# A nanobody against *Chlorobium* acylphosphatase

The target was an acylphosphatase from *Chlorobium* sp., a small enzyme of a family that hydrolyses acyl phosphates. The binding site comprised a helix, a neighbouring β-strand and the loop between them. All structures and binding changes described here were computed, not observed experimentally.

Target sequence: MTKRVRLHVSGLVQGVGFRKLIERVACGHSLDGWVRNQPDGRVEIEAQVPAKDVEELLKKAGCGSSMSQVTEIKITDLLPDEKQKGLTIRF

Starting nanobody: QVQLVESGGGLVQAGGSLRLSCAASGSIFGILIMGWYRQAPGKERELVAAIYTDGSTDYADSVKGRFTISRDNAKNTVYLQMNSLKPEDTAVYYCNFKQFDRSSNHLRVDNYWGKGTPVTVSS

Backbone model:
């Protein structure tokens, strides 16, 4: 069963390799979607994954990259989108 | 409150070894990731190694093959065995525990940090 979620990641998360971390997670977990920096300092992720992998995505994102410090992730459930393939970094 | 106490730092010659320990006081519940970070003078703090509750590990490329992270769940303690030390490993080493608080629409990450233990590697 596929789930689609929107994540807003707070903390020290821009300019610290966080989006690259999410790209690596996507390669390992059949993750489709995108990731981008927000003007307010957060990182926004839209992810479509098998439902069993949602918690693993949250664990990896919460751990963060080498130089990041994640403090909070807000999670919004979305309807699945059959057209979404692979993960991209959006600007 | 959880408090972290590091030990095992010091002065060592290049090629030598040190073993860092970090113990948590109090009870810890939920998901816990244990790790070591370091900060050299004039540089930003960086991850050295992390160990997850499932036993999987991550290492910085600069320490792979030389450093080994392990944990003792009965003692709430994380270890870093540092072998083949180089002058560029000189830094203050900080232990870090992450506790996750998960709800249906929210994940909070509580970070606990030690005070740091200095490691100096002389040539």
């Amino acid at each position: 069963m596929t789930k689609r979620v929107r994540l807003h990641v707070s903390g020290l998360v821009q300019g610290v390799g966080f989006r690259k971390l999410i790209e690596r997670v996507a390669c390992g977990h059949s993750l489709d979607g995108w990731v981008r920096n927000q003007p307010d300092g957060r990182v926004e992720i839209e992810a479509q994954v098998p439902a069993k992998d949602v918690e693993e995505l949250l664990k990896k994102a919460g751990c963060g990259s080498s130089m990041s410090q994640v403090t909070e992730i807000k999670i919004t459930d979305l309807l699945p989108d059959e057209k979404q393939k692979g993960l991209t970094i959006r600007f | 409150q959880v408090q972290l106490v590091e030990s095992g730092g010091g002065l060592v010659q290049a090629g030598g070894s040190l073993r860092l320990s970090c113990a948590a006081s109090g009870s810890i519940f939920g998901i816990l990731i244990m790790g070591w970070y370091r900060q050299a003078p004039g540089k930003e703090r960086e991850l050295v190694a992390a160990i997850y509750t499932d036993g999987s590990t991550d290492y910085a490329d600069s320490v792979k093959g030389r450093f080994t992270i392990s944990r003792d769940n009965a003692k709430n303690t994380v270890y870093l065995q540092m072998n083949s030390l180089k002058p560029e490993d000189t830094a203050v080493y900080y232990c870090n525990f992450k506790q996750f608080d998960r709800s249906s629409n929210h994940l909070r990450v509580d970070n606990y940090w030690g005070k740091g233990t200095p490691v100096t590697v002389s040539s």

Residues are numbered sequentially along each chain, not by an antibody scheme. All mutations were in the nanobody, and each mutant was built on and compared with the baseline, the best design up to that point.

## Contacts along the helix

R102→Y replaced a CDR3 arginine that formed a salt bridge with target E55 and packed against target L58 and I75. The mutant was predicted to bind more weakly. It could not be placed reliably on the target, so its contacts were unknown, but a neutral tyrosine cannot supply the charge that paired with E55.

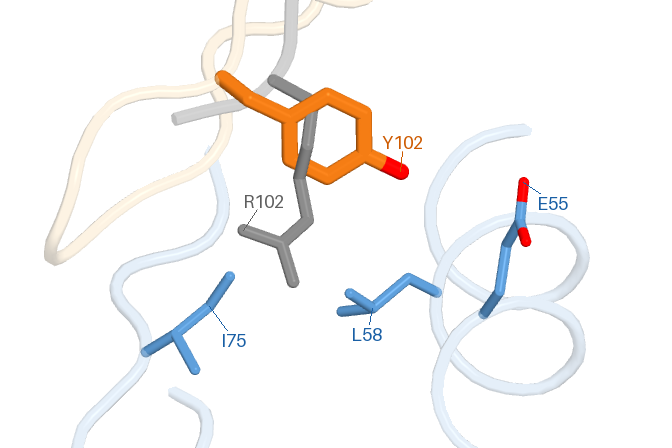
R102→Y beside target E55, L58 and I75, with the old side chain in gray, the new one in orange and target residues in blue. The close-ups each come from a single predicted structure, whose polar contacts are dashed; the description keeps to bonds found in a majority of the models.

R102→T exchanged the same arginine for a short, polar side chain. This too was predicted to weaken binding, and again no dependable pose emerged. Since both a large and a small neutral residue fell short, arginine's charge and reach probably mattered, and it was retained.

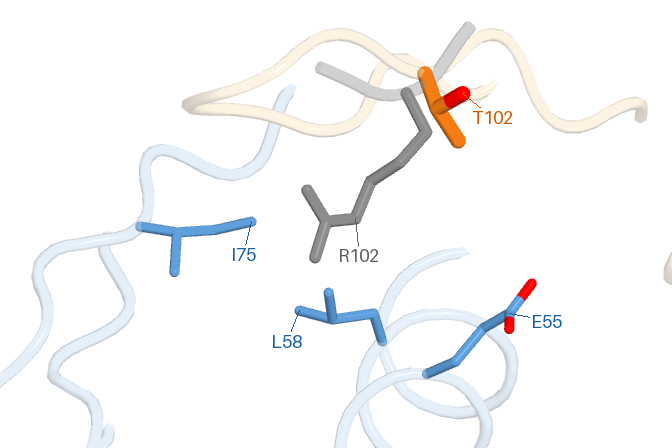
R102→T beside target E55, L58 and I75.

I31→V shortened a CDR1 side chain that rested against target K59. Predicted binding was essentially unchanged, and the baseline kept I31. The valine made no lasting contact, while nanobody Y52 now packed against K59, perhaps making up the loss.

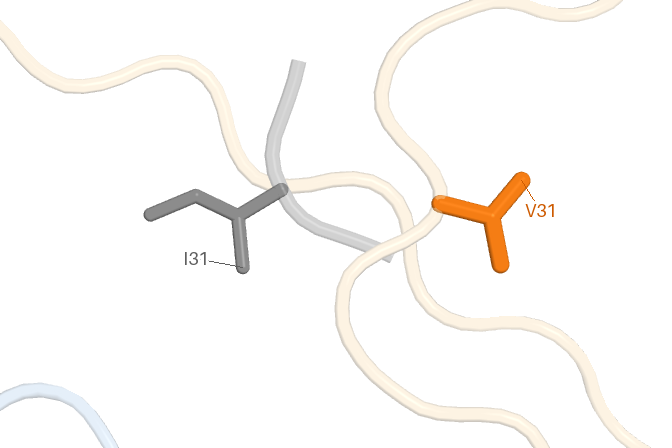
I31→V, with the old binder laid onto the new pose and no target residue close enough to draw.

## The edges of the interface

N111→T altered a CDR3 residue that only grazed target V70. It was predicted to strengthen binding and entered the baseline. The threonine packed against target Q69, and its β-branched shape, common in strands, may have suited this extended stretch.

Contacts shifted elsewhere too. Nanobody Y37 packed against target S66, nanobody R45 made a backbone hydrogen bond to that serine, and Y52 met target K59. Framework residues E44 and L47 lost their respective contacts with target M67 and S66.

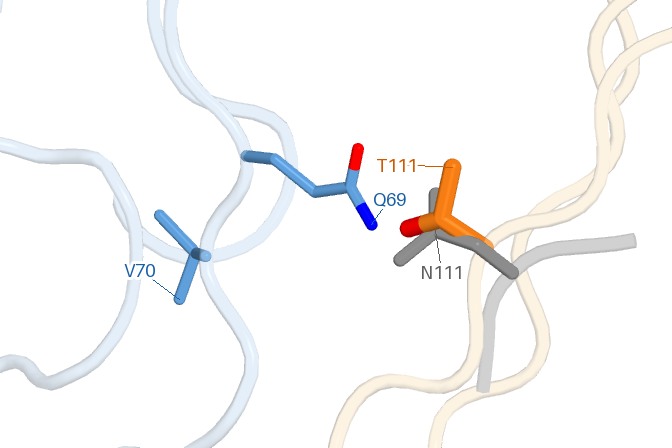
N111→T beside target Q69 and V70.

L32→I changed a CDR1 residue with no persistent target contact. The mutant was predicted to bind more tightly and became the baseline. Isoleucine made no steady contact either, and the R45 backbone bond to target S66 disappeared. The contacts did not explain the gain, although an effect on loop shape was possible.

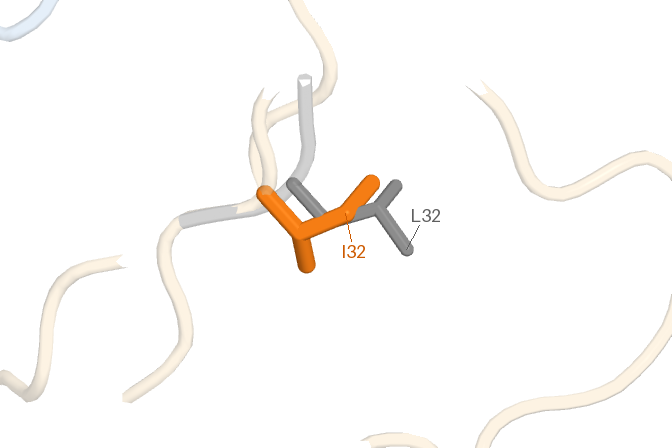
L32→I, with no target residue close enough to draw.

## CDR3 at the end of the helix

F100→L removed an aromatic ring that lay against target K59, G62 and C63. Binding was predicted to weaken, so F100 stayed. Leucine merely brushed K59, although nanobody E44, L47 and R102 picked up contacts with target M67, S66 and I75, respectively. Glycine leaves a helix backbone exposed, and a flat ring probably covered the surface at G62 better than a branched side chain.

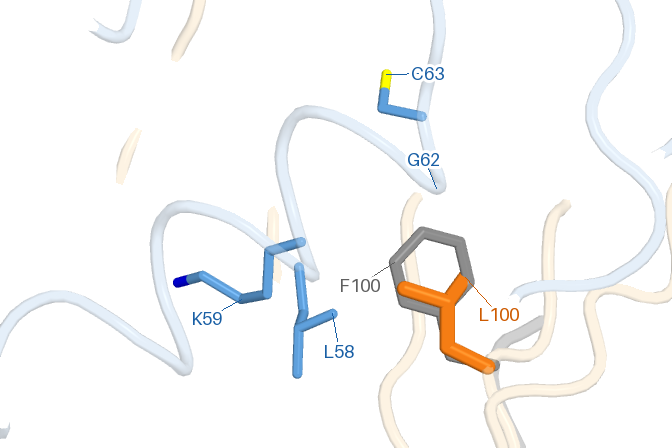
F100→L beside target L58, K59, G62 and C63.

K98→P replaced a lysine at the base of CDR3 that was only lightly touching target C63. The mutant was predicted to bind much more weakly and was discarded. Proline touched C63 just as lightly. Nanobody Y52 lost its packing on C63, while I31 and E44 gained contacts with target K59 and M67. Proline restricts the backbone and lacks an amide hydrogen, so it may have distorted the loop's support.

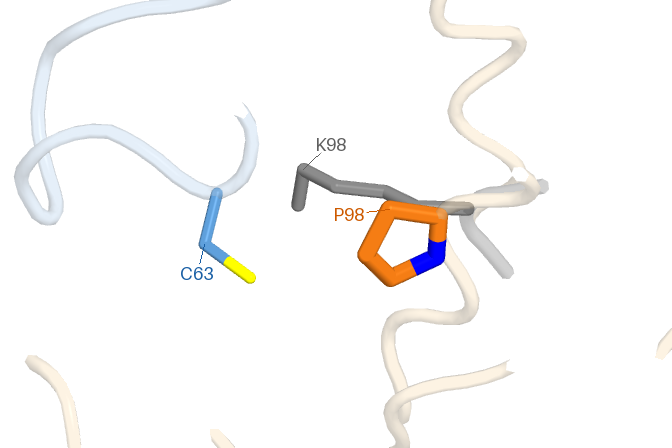
K98→P beside target C63.

## CDR3 along the strand

V109→T introduced a hydroxyl where valine packed against target V70 and T71 and shared a backbone hydrogen bond with T71. The mutation was predicted to weaken binding greatly, and V109 was kept. No reliable pose was obtained. Because the two side chains are nearly the same shape, the likely cost was placing a polar group in a nonpolar contact.

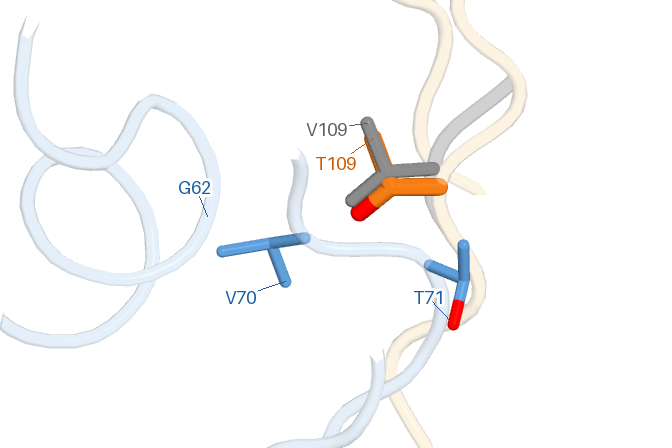
V109→T beside target G62, V70 and T71.

N105→R and T111→D were made together. N105 shared a backbone hydrogen bond with target I75, and T111 packed against target Q69. The pair was predicted to weaken binding and was not adopted. Arginine preserved the backbone bond, but aspartate scarcely reached Q69. The reduced packing may have contributed, though neither mutation was tested alone.

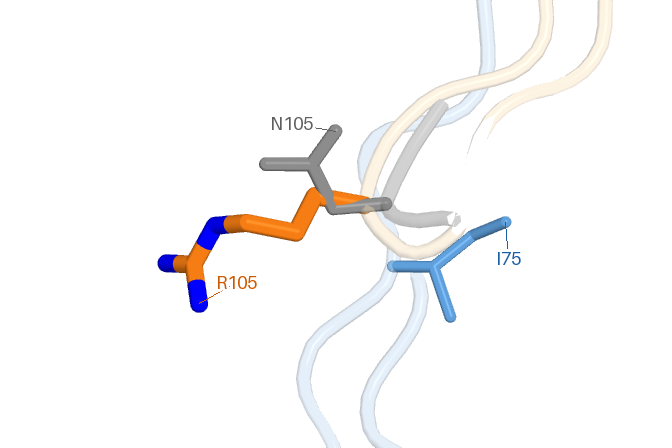
N105→R beside target I75.

N105→Y was combined with H106→T, pairing a change at the same backbone-bonded position with the removal of a histidine that hydrogen-bonded to target E72 and packed against E72 and K74. This double mutant was predicted to bind more tightly, and both mutations were carried forward.

Y105 kept the backbone bond to target I75, whereas T106 retained only the packing against E72. Nanobody R45 gained hydrogen bonds with target S66. Tyrosine and threonine both favor β-structure and may have steadied the strand pairing, but the gain could not be assigned to either.

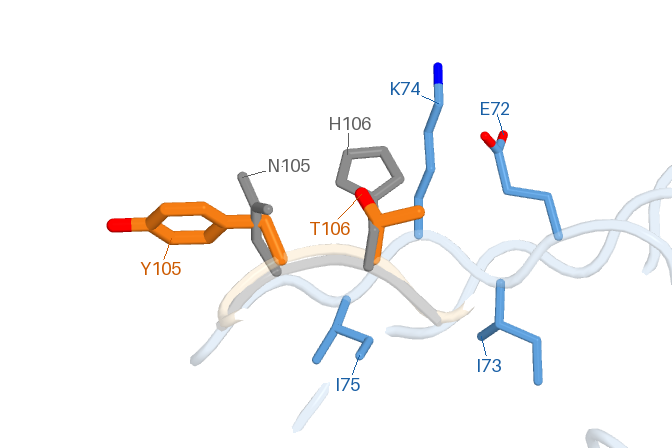
N105→Y and H106→T beside target E72, I73, K74 and I75.

## The aromatic residues facing the helix

F100→T put a small polar residue in place of the ring, which now lay over target K59 and G62. Much weaker binding was predicted. Threonine held no steady contact, probably being too short to cover this surface. Nanobody D54 gained a salt bridge with K59, and a backbone bond to target S66 passed from R45 to L47, but these changes did not compensate.

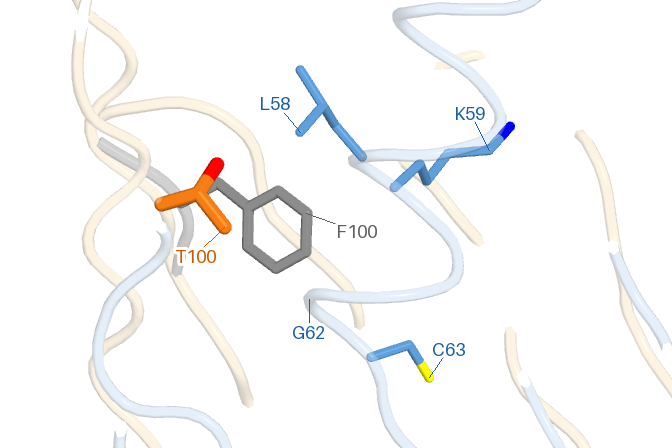
F100→T beside target L58, K59, G62 and C63.

Y52→H changed the CDR2 tyrosine that packed against target K59. It was predicted to weaken binding sharply. Histidine made no lasting target contact, suggesting that its smaller, more polar ring was a poor substitute against the lysine's hydrocarbon chain.

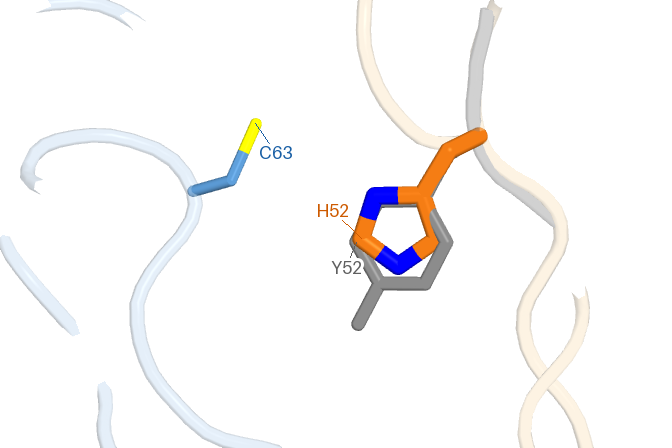
Y52→H near target C63, with the old binder laid onto the new pose.

F100→Y added a hydroxyl to the ring covering target K59 and G62. The mutant was predicted to bind far more weakly. Tyrosine kept that packing and hydrogen-bonded to the backbone of target K59 and C63, and the D54 salt bridge with K59 appeared again. However, nanobody I33 lost its packing against C63. The hydroxyl may have crowded this patch or cost more to strip of water than its bonds repaid.

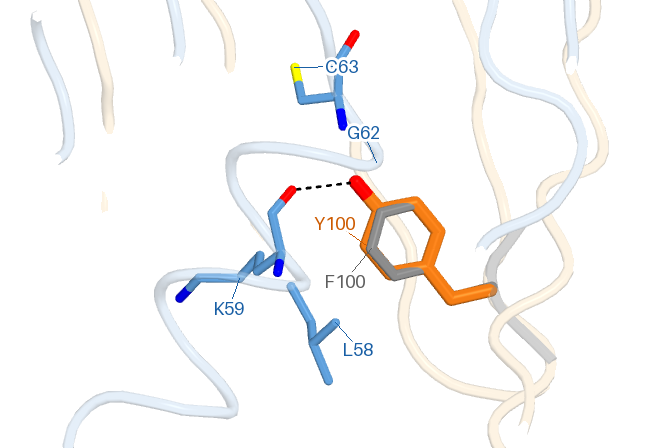
F100→Y beside target L58, K59, G62 and C63.

F100→N offered the same K59 and G62 surface a small amide. This mutation was also predicted to weaken binding severely, and it yielded no trustworthy pose. Together, the replacements suggested that the position needed a flat, wholly nonpolar side chain, and F100 remained.

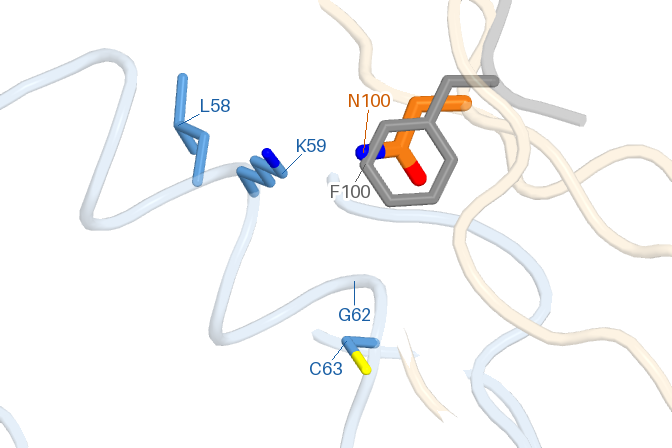
F100→N beside target L58, K59, G62 and C63.

Y52→F removed only the hydroxyl from the ring resting on target K59. The mutant was predicted to bind much more weakly, so Y52 was kept. Phenylalanine still packed against K59 and also met target C63, while nanobody R45 lost its hydrogen bond to the backbone of target S66. These contacts did not readily explain so large a loss. Both replacements lacked tyrosine's hydroxyl, which may have had a structural role.

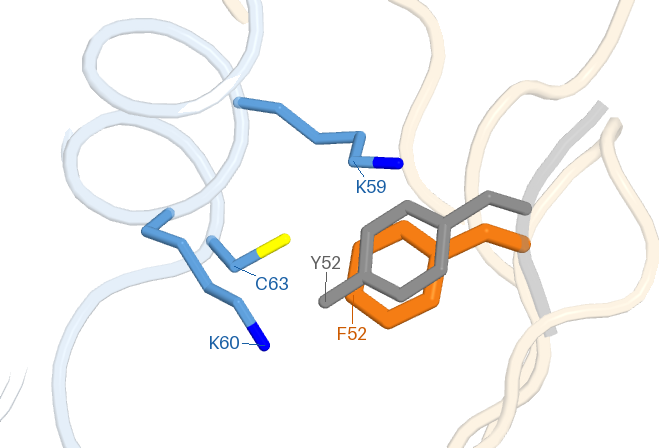
Y52→F beside target K59, K60 and C63.

## The CDR1 loop

I28→L and G30→N together changed CDR1 residues that had no steady target contact. The pair was predicted to weaken binding substantially and was rejected. Neither new residue engaged the target. Nanobody D54 and R108 gained contacts with target K59 and E72, but T111 left target Q69 and R45 lost its bond to the S66 backbone. An altered loop shape may have shifted the binder, though the responsible mutation could not be identified.

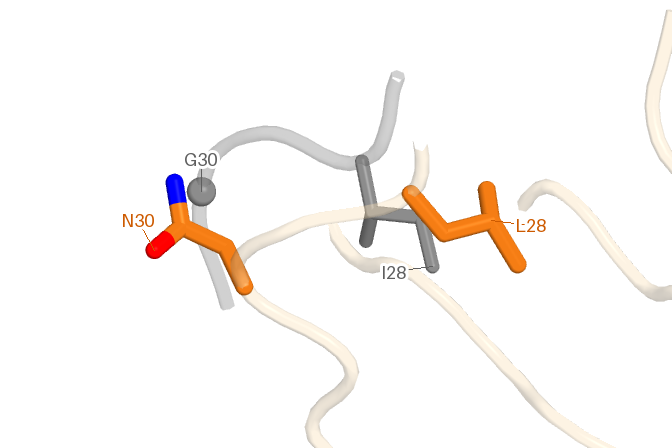
I28→L and G30→N, with no target residue close enough to draw.

## The resulting interface

The best design carried L32→I, N105→Y, H106→T and N111→T. It was predicted to bind far more tightly than the starting nanobody, and its modelled interface was of moderate confidence.

Final nanobody: QVQLVESGGGLVQAGGSLRLSCAASGSIFGIIIMGWYRQAPGKERELVAAIYTDGSTDYADSVKGRFTISRDNAKNTVYLQMNSLKPEDTAVYYCNFKQFDRSSYTLRVDTYWGKGTPVTVSS

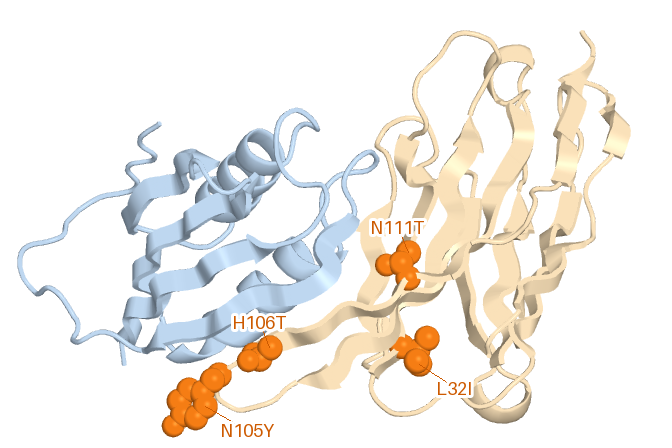
The whole final complex, with the target in pale blue, the binder in pale orange and side chains that differ from the start as orange spheres.

## What the target wants from a binder

Along the target strand, the predictions favored an extended CDR3, with nanobody residues 105, 107 and 109 bonded through their backbones to target I75, I73 and T71. They favored nonpolar valine at 109, threonine at 111 against target Q69, and the combination of Y105 and T106.

On the helix, they favored nanobody F100 over target K59 and G62, Y52 against K59, and the long, positive R102 opposite target E55. The final model also showed salt bridges from nanobody D58 to target K60 and from R108 to target E72, with I33 and K98 against target C63, and Y37 and R45 at target S66. Of these supporting positions, only 98 was mutated.

The predictions argued against proline at 98, neutral residues at 102, smaller or more polar side chains at 100, and even adding a hydroxyl at 109 or removing one at 52. They favored isoleucine at 32 and disfavored the paired change at 28 and 30, so CDR1 residues away from the target also deserved care.